Student: The target is an anti-sigma factor antagonist, with this sequence: MALTIASREVDGVTVLDLNGRITLGEGSVQLREAVRDLISKGSKNILLNMGDVNYIDSSGLGELVSAFTTAKNQGASVKLLGLTKKVKDVLQLTKLYTVFDIYDDEASAIASYK

The starting antibody Fv, numbered sequentially along each chain, is: VH: EVQLVESGGGLVQPGGSLRLSCAASGFTFSVYQIHWVRQAPGKGLEWVGWILPFVGKTDYADSVKGRFTISADTSKNTAYLQMNSLRAEDTAVYYCARSLGYPDYWGQGTLVTVSS VL: DIQMTQSPSSLSASVGDRVTITCRASQDIDDWLAWYQQKPGKAPKLLIYSADNLQSGVPSRFSGSGSGTDFTLTISSLQPEDFATYYCQQNYGDRLTFGQGTKVEIK

Folding the sequences together gives this model.
């Protein structure tokens, strides 16, 4: 299934609810454009809800790294919420798990932007 | 096509220095770990170290820690292995390999000979 | 570091033989183990990842099994191109380690 992205605001944090696969092609492009758009509009606190992401390839990993770095360079913050086992294993095997700020619970993630 | 090409090997005296390059193409360089693995003549594979290019995070085998440094230039899709204080036991073919968990594509290697 | 011990260090076999190679880890590494094939003068080639997953383009006569500390590579019917040295490698720790290798020779 291709990636779908829904946006919502919670206490000054923009939450992107991701559903499906973050892979080469449409999925990676959608994620890139969504994050770039938020940053260009001045969003400082961006939370990627990954709870329904069941697969990620090297293109998708590249977009996560790019989103994190682009946000940091603009004074914004990108954090991850709710990794599935498959995605968590990929991040651990690639040594990216410790690079990102990752939360299991939305309330805790939202609170972290204070 | 995924490609990795090592270069910079050669003959060097003990105590000397040498810098190897690993030029990569055909994949998203910044996301993949780049590993250096060496093989002494007639011997098995020995892991040397890795780098995650986009953030610059590295780790090294104890046998080379403090003497070898891995770096990367993401604008050139190239990783480097700086080898200092070289010893005879560093004589080996040096491979670079990319990894998304497991080294899956390897270069053809470059020979480093440390000899008087 | 996690030590990987392969057995045997070498073996002689004929085309068509079933070959098994074992690898033992010094601690539990779950299934985070790979197998590589290396021919003289060439770089290693990934055969099996995560203990039992066949890498794309690798013939189905190769298989892997095991978890925890004990792992096996099996070649169900040895072919002429399979005479090579085989290595196991763990990715459980932050530092990768290889087994010492198993040389498969023609009898």
């Amino acid at each position: 299934m291709a990636l779908t992205i829904a946006s919502r605001e919670v206490d000054g944090v923009t939450v992107l609810d991701l559903n499906g696969r973050i892979t080469l092609g449409e999925g990676s492009v959608q994620l890139r454009e969504a994050v770039r758009d938020l940053i260009s509009k001045g969003s400082k606190n961006i939370l990627l809800n990954m709870g329904d992401v069941n697969y990620i390839d090297s293109s998708g990993l590249g977009e996560l790294v790019s989103a994190f770095t682009t946000a940091k360079n603009q004074g914004a913050s990108v954090k991850l919420l709710g990794l599935t086992k498959k995605v968590k294993d990929v991040l651990q095997l690639t040594k990216l798990y410790t690079v990102f700020d990752i939360y299991d619970d939305e309330a805790s993630a939202i609170a972290s932007y204070k | 096509e995924v490609q990795l090409v090592e270069s910079g090997g050669g003959l060097v005296q003990p105590g000397g220095s040498l810098r190897l390059s690993c030029a990569a193409s055909g994949f998203t360089f910044s996301v993949y770990q780049i590993h250096w693995v060496r093989q002494a003549p007639g011997k098995g594979l020995e892991w040397v170290g890795w780098i995650l290019p986009f953030v610059g995070k590295t780790d090294y085998a104890d046998s080379v820690k403090g003497r070898f440094t891995i770096s990367a230039d993401t604008s050139k899709n190239t990783a480097y292995l700086q080898m200092n204080s070289l010893r005879a036991e560093d004589t080996a073919v040096y491979y670079c390999a990319r990894s998304l968990g497991y080294p899956d594509y390897w270069g053809q290697g470059t020979l480093v000979t440390v000899s008087s | 570091d996690i030590q990987m011990t392969q057995s045997p260090s070498s073996l002689s076999a004929s085309v068509g033989d079933r070959v098994t190679i074992t690898c033992r880890a010094s601690q539990d590494i779950d299934d985070w183990l790979a197998w590589y094939q290396q021919k003289p003068g060439k770089a290693p080639k990934l055969l099996i990842y995560s203990a039992d997953n066949l890498q794309s383009g690798v013939p189905s006569r190769f298989s892997g099994s095991g978890s925890g500390t004990d792992f096996t590579l099996t070649i169900s019917s040895l072919q002429p191109e399979d005479f090579a040295t085989y290595y196991c490698q763990q990715n459980y720790g932050d530092r990768l380690t290889f087994g010492q290798g198993t040389k498969v020779e023609i009898k």

Tutor: Every structure and binding outcome we discuss comes from computation, not from experiment.

Student: The first design is H:G101I, in heavy-chain CDR-H3, where the glycine just grazes target L93 and T94. Would that be a step backward?

Tutor: Yes, predicted binding worsens. The model cannot place this variant confidently, so there are no new contacts to inspect. A branched side chain may not fit where glycine has only a hydrogen.

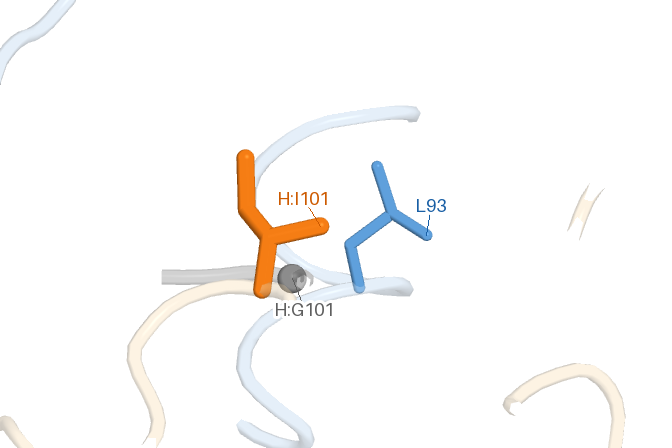
H:G101I is shown beside target L93, with the old residue in gray, the new one in orange and the target in blue. In every panel, a dashed line is a polar contact in that particular model; only those that persist from model to model count as bonds in the text.

Student: In CDR-H1, H:Q33 rests against target K95. Does H:Q33T reduce affinity?

Tutor: No, predicted affinity seems steady. Threonine still reaches K95, which may be enough here, although H:V31 loses contact with target G62. The parent sequence, meaning the best so far, changes only with an improvement, so glutamine stays.

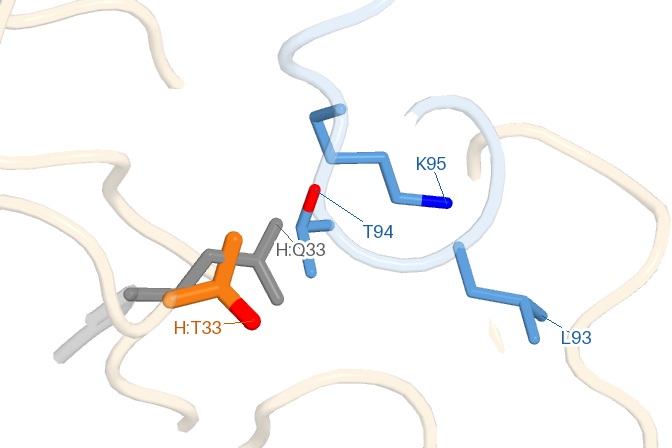
H:Q33T is shown with target L93, T94 and K95.

Student: In light-chain CDR-L3, L:N91 lies against target L93. Could you help me understand how L:N91R affects recognition?

Tutor: Recognition is predicted to suffer, and no reliable binding arrangement emerges. Arginine is long and charged, so it is plausibly hard to accommodate beside a nonpolar leucine.

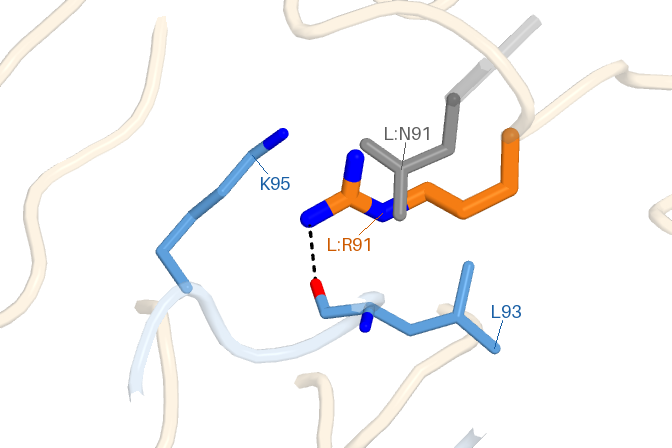
L:N91R is shown with target L93 and K95.

Student: H:K57, in CDR-H2, hydrogen-bonds to target T98. Would H:K57T be preferred over the parent sequence?

Tutor: No, the parent sequence is expected to bind better. Threonine may be too short to reach T98, but the variant's placement is too uncertain to confirm that.

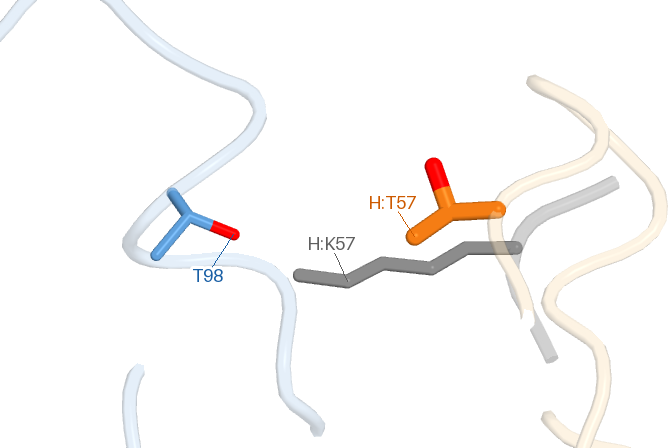
H:K57T is shown with target T98.

Student: Back at L:N91, the asparagine against target L93, does L:N91S improve complementarity?

Tutor: Yes, modelled binding improves. Serine makes only light contact with target L93 and K95, so extra packing is an unlikely explanation. Taken with the arginine result, this suggests a tight spot where a smaller residue relieves crowding. L:N91S joins the parent sequence.

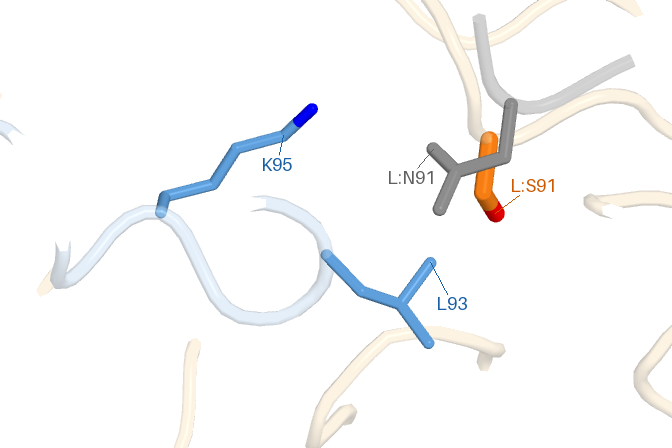
L:N91S is shown with target L93 and K95.

Student: H:V31, in CDR-H1, now sits against target G62 and V65. What would you anticipate from H:V31M?

Tutor: Essentially no change in predicted binding. Methionine keeps the contact with G62 but not V65. Its extra length apparently finds nothing more to grip on this helix, and valine stays.

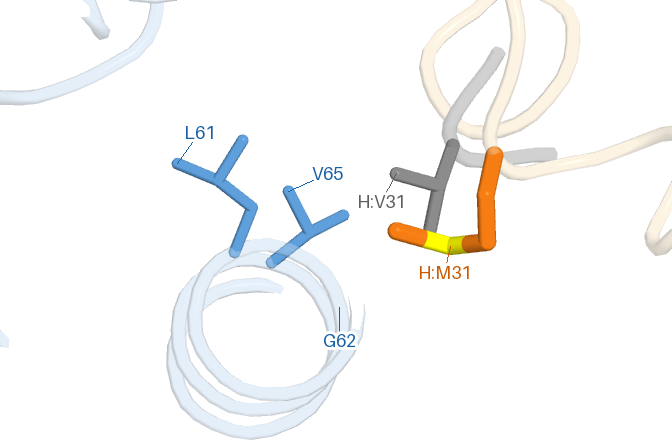
H:V31M is shown with target L61, G62 and V65.

Student: H:Q33 now hydrogen-bonds to the backbone of target T94 as well as touching K95. Would H:Q33E be a step backward?

Tutor: Yes, computed binding worsens. Glutamate contacts both residues and even forms a salt bridge with K95. However, the bond to the T94 backbone disappears, as do the backbone hydrogen bond from L:G93 to target K95 and the contact of H:V31 with target G62. A carboxylate cannot donate a hydrogen bond as glutamine's amide can, and the new charge pair seems not to repay the losses.

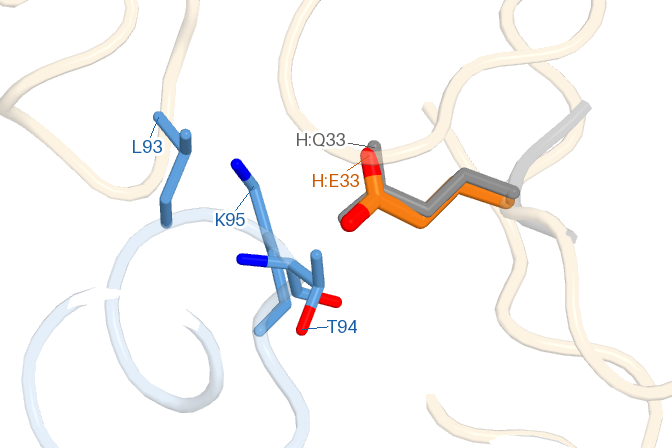
H:Q33E is shown with target L93, T94 and K95.

Student: In CDR-L1, L:W32 lies across target D89, Q92 and L93. Does L:W32M reduce affinity?

Tutor: No, predicted affinity seems to increase. Methionine touches the same three residues. Elsewhere, L:Y92 gains a backbone hydrogen bond to target Q92, H:K57 settles against target T98, and H:F54 trades target F68 for S66, while H:V31 loses target G62 and V65. A slimmer, flexible side chain may let the whole Fv seat itself better. L:W32M is carried forward.

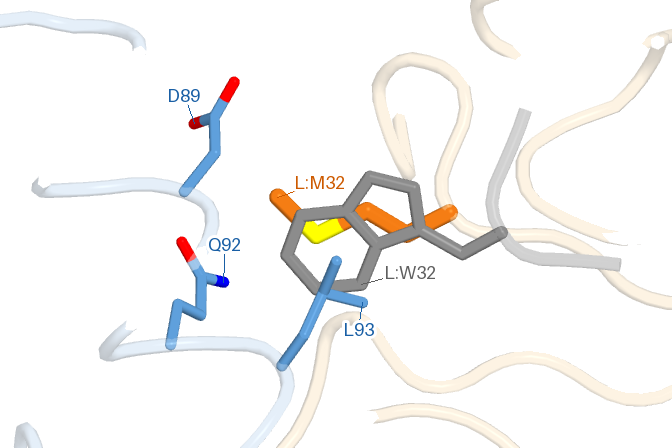
L:W32M is shown with target D89, Q92 and L93.

Student: In this new parent sequence, H:Q33 touches target T94 and K95 and bonds to the T94 backbone. I wonder what H:Q33L does to recognition.

Tutor: It looks essentially the same in the prediction. Leucine keeps only the K95 contact, and H:L52 loses its own contact with that lysine. H:F54 leaves target S66 but picks up L96 and V99, and this nonpolar packing may offset the missing hydrogen bond. The substitution is not kept.

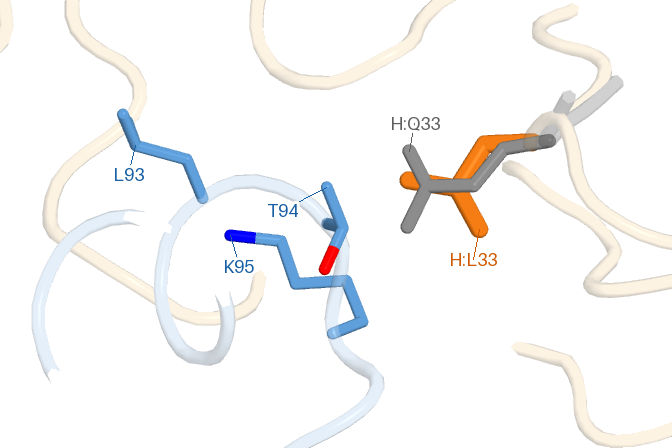
H:Q33L is shown with target L93, T94 and K95.

Student: H:L100, in CDR-H3, contacts target S58 and T94. Would the H:L100I variant be preferred?

Tutor: No, neither it nor the parent sequence is predicted to bind better. Isoleucine holds on to S58 and exchanges T94 for target L61, while H:K57 gains a hydrogen bond to target T98. It looks like an even trade between similar side chains, so leucine remains.

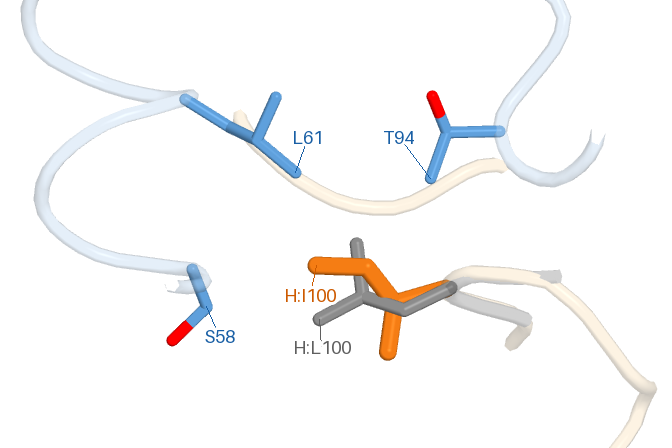
H:L100I is shown with target S58, L61 and T94.

Student: In CDR-H2, H:L52 nestles against target K95 and L96. Does H:L52D improve complementarity?

Tutor: No, predicted binding becomes far worse. Aspartate only brushes L96 and forms no salt bridge with K95. Contacts shift elsewhere too: H:Q33 loses its packing against target K95 and H:K57 against T98, and L:D31 comes close to the like-charged target D89. The likely cost is putting a charge, which prefers water, where leucine covers a nonpolar surface.

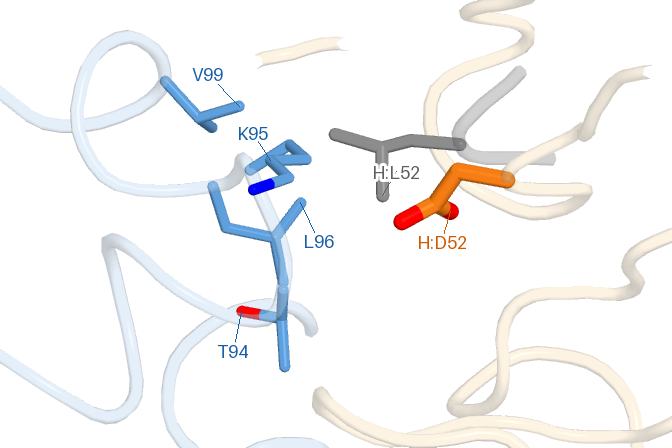
H:L52D is shown with target T94, K95, L96 and V99.

Student: L:Y92, in CDR-L3, leans on target Q92 and makes a backbone hydrogen bond to it. What would you expect from L:Y92R?

Tutor: A decline in computed binding. The backbone bond survives with arginine, but the packing against Q92 does not. That suggests the aromatic ring supplies a useful surface beyond what the main chain contributes.

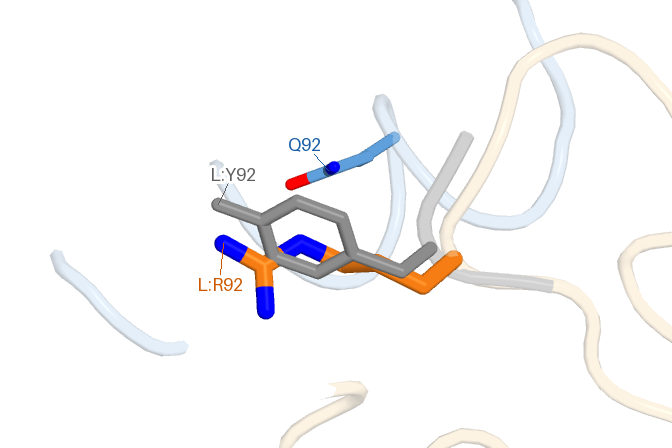
L:Y92R is shown with target Q92.

Student: H:G101 still just skims target L93 and T94. Would H:G101I be a step backward now that the parent sequence has two light-chain substitutions?

Tutor: Yes, a large one in predicted binding. Again the model finds no trustworthy placement. The loop may need glycine's small size or its backbone freedom, and these results cannot separate the two.

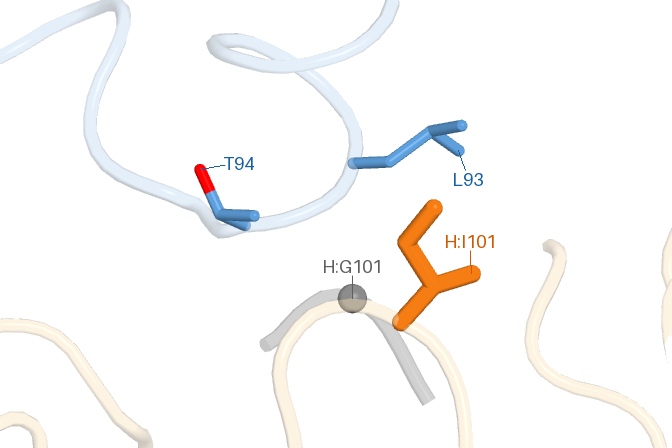
H:G101I is shown with target L93 and T94.

Student: L:G93, in CDR-L3, makes a backbone hydrogen bond to target K95. Does L:G93N reduce affinity?

Tutor: Yes, predicted affinity seems to fall sharply, and the complex is too uncertain to read contacts from. Asparagine could make the same backbone bond in principle, so I suspect its side chain crowds the site or alters the turn that presents the backbone to K95.

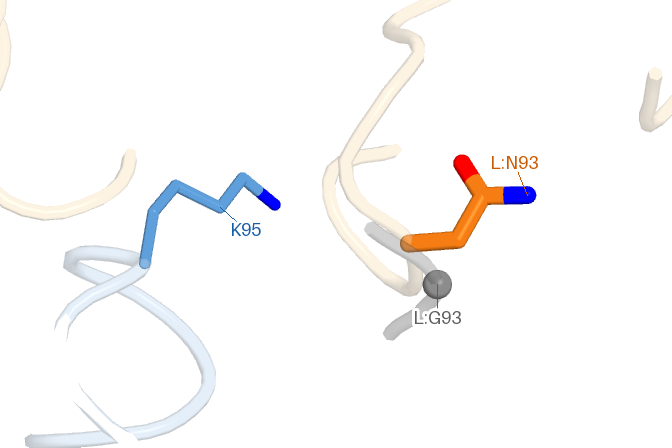
L:G93N is shown with target K95.

Student: Next door, L:D94 now has only glancing contact with target K95 and T98. Can you help me understand the effect of L:D94L on recognition?

Tutor: Recognition improves in the model. Leucine makes only faint contact with target K95, Y97 and T98, and H:Q33 loses its packing against K95, so the contacts do not really explain the gain. The aspartate forms a salt bridge with K95 in the starting design but no longer in the parent sequence, so perhaps it helps to remove a poorly paired charge. L:D94L is carried forward.

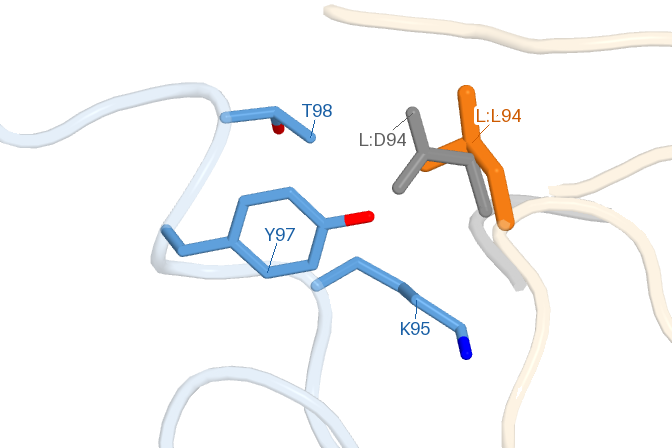
L:D94L is shown with target K95, Y97 and T98.

Student: H:L52 still rests on target K95 and L96. Would H:L52I be preferred over this parent sequence?

Tutor: No, neither is expected to bind better. Isoleucine keeps both contacts. Set beside the aspartate result, this suggests that nonpolar character matters more here than where the side chain branches. Leucine stays.

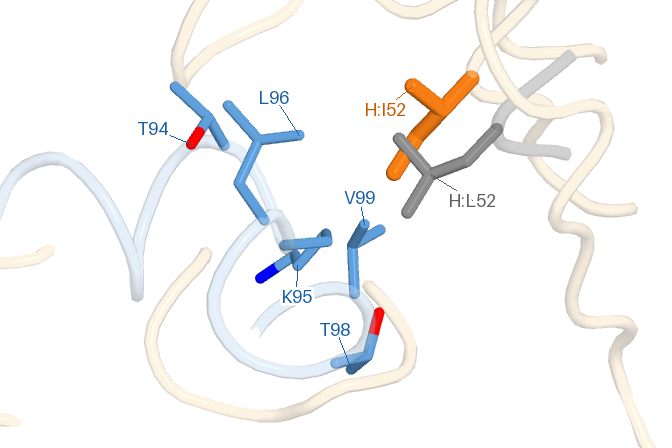
H:L52I is shown with target T94, K95, L96, T98 and V99.

Student: H:Q33 now touches target T94 and hydrogen-bonds to its backbone. Does H:Q33L improve complementarity in this setting?

Tutor: No, modelled binding is far worse. The Fv adopts a different pose, with the leucine against target S58. This substitution is neutral in the earlier parent sequence, which differs only in lacking L:D94L. Perhaps the glutamine's hydrogen bond matters more for holding the pose once that aspartate is gone. Tolerance in one background need not transfer to another.

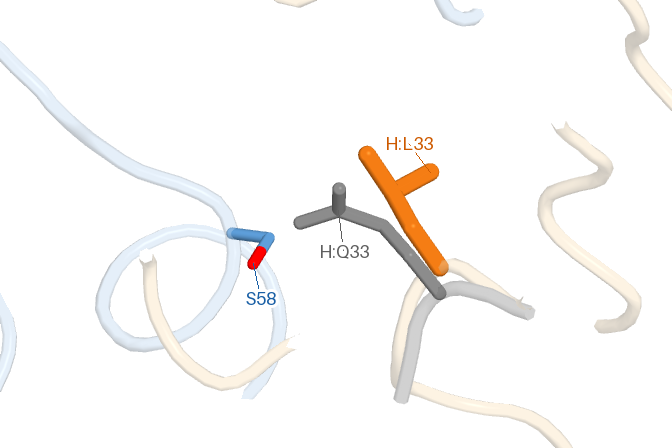
H:Q33L is shown with target S58, with the old binder laid onto the new pose.

Student: Which design is best overall?

Tutor: The one combining L:W32M, L:N91S and L:D94L with an unchanged heavy chain. It is predicted to bind far better than the starting design, and its interface is modelled with confidence. Its sequence is: VH: EVQLVESGGGLVQPGGSLRLSCAASGFTFSVYQIHWVRQAPGKGLEWVGWILPFVGKTDYADSVKGRFTISADTSKNTAYLQMNSLRAEDTAVYYCARSLGYPDYWGQGTLVTVSS VL: DIQMTQSPSSLSASVGDRVTITCRASQDIDDMLAWYQQKPGKAPKLLIYSADNLQSGVPSRFSGSGSGTDFTLTISSLQPEDFATYYCQQSYGLRLTFGQGTKVEIK

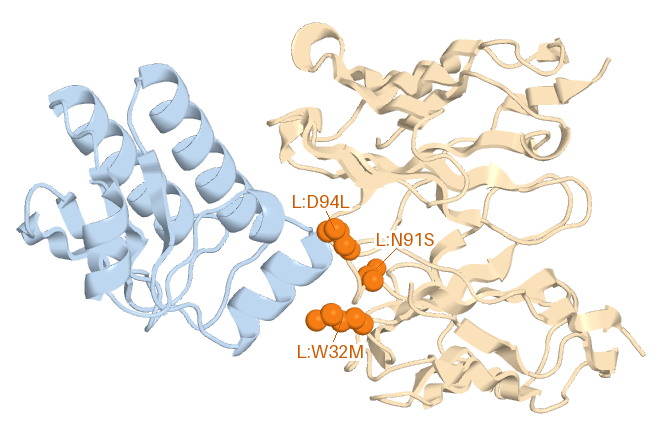
The whole final complex is shown with the target in pale blue, the binder in pale orange and the side chains that differ from the start as orange spheres.

Student: So what does this target want from a binder?

Tutor: The predictions favor surrounding target K95, which lies in a loop between helices. H:W50 and H:L52 press against it, while L:S91 and L:G93 offer backbone hydrogen bonds. Nearby, they favor glutamine at H:33 to bond to the backbone of target T94, and lysine at H:57 to reach target T98.

On the helices, they favor nonpolar and aromatic side chains. Leucine or isoleucine at H:52 covers target L96, methionine does better than tryptophan at L:32 against target D89, Q92 and L93, and tyrosine at L:92 lies on target Q92. H:F54 covers target V65, F68, L96 and V99, with H:V55 also on V99, though no substitution tests those two or H:W50. Leucine is preferred to aspartate at L:94, while H:31 and H:100 each accept another nonpolar residue.

The predictions also favor keeping things small in the CDR3 loops, with serine at L:91 and glycine at L:93 and H:101. They argue against bulk at those sites, against arginine at L:91 or L:92, and against placing an acid at H:33 or H:52 just because target K95 is close.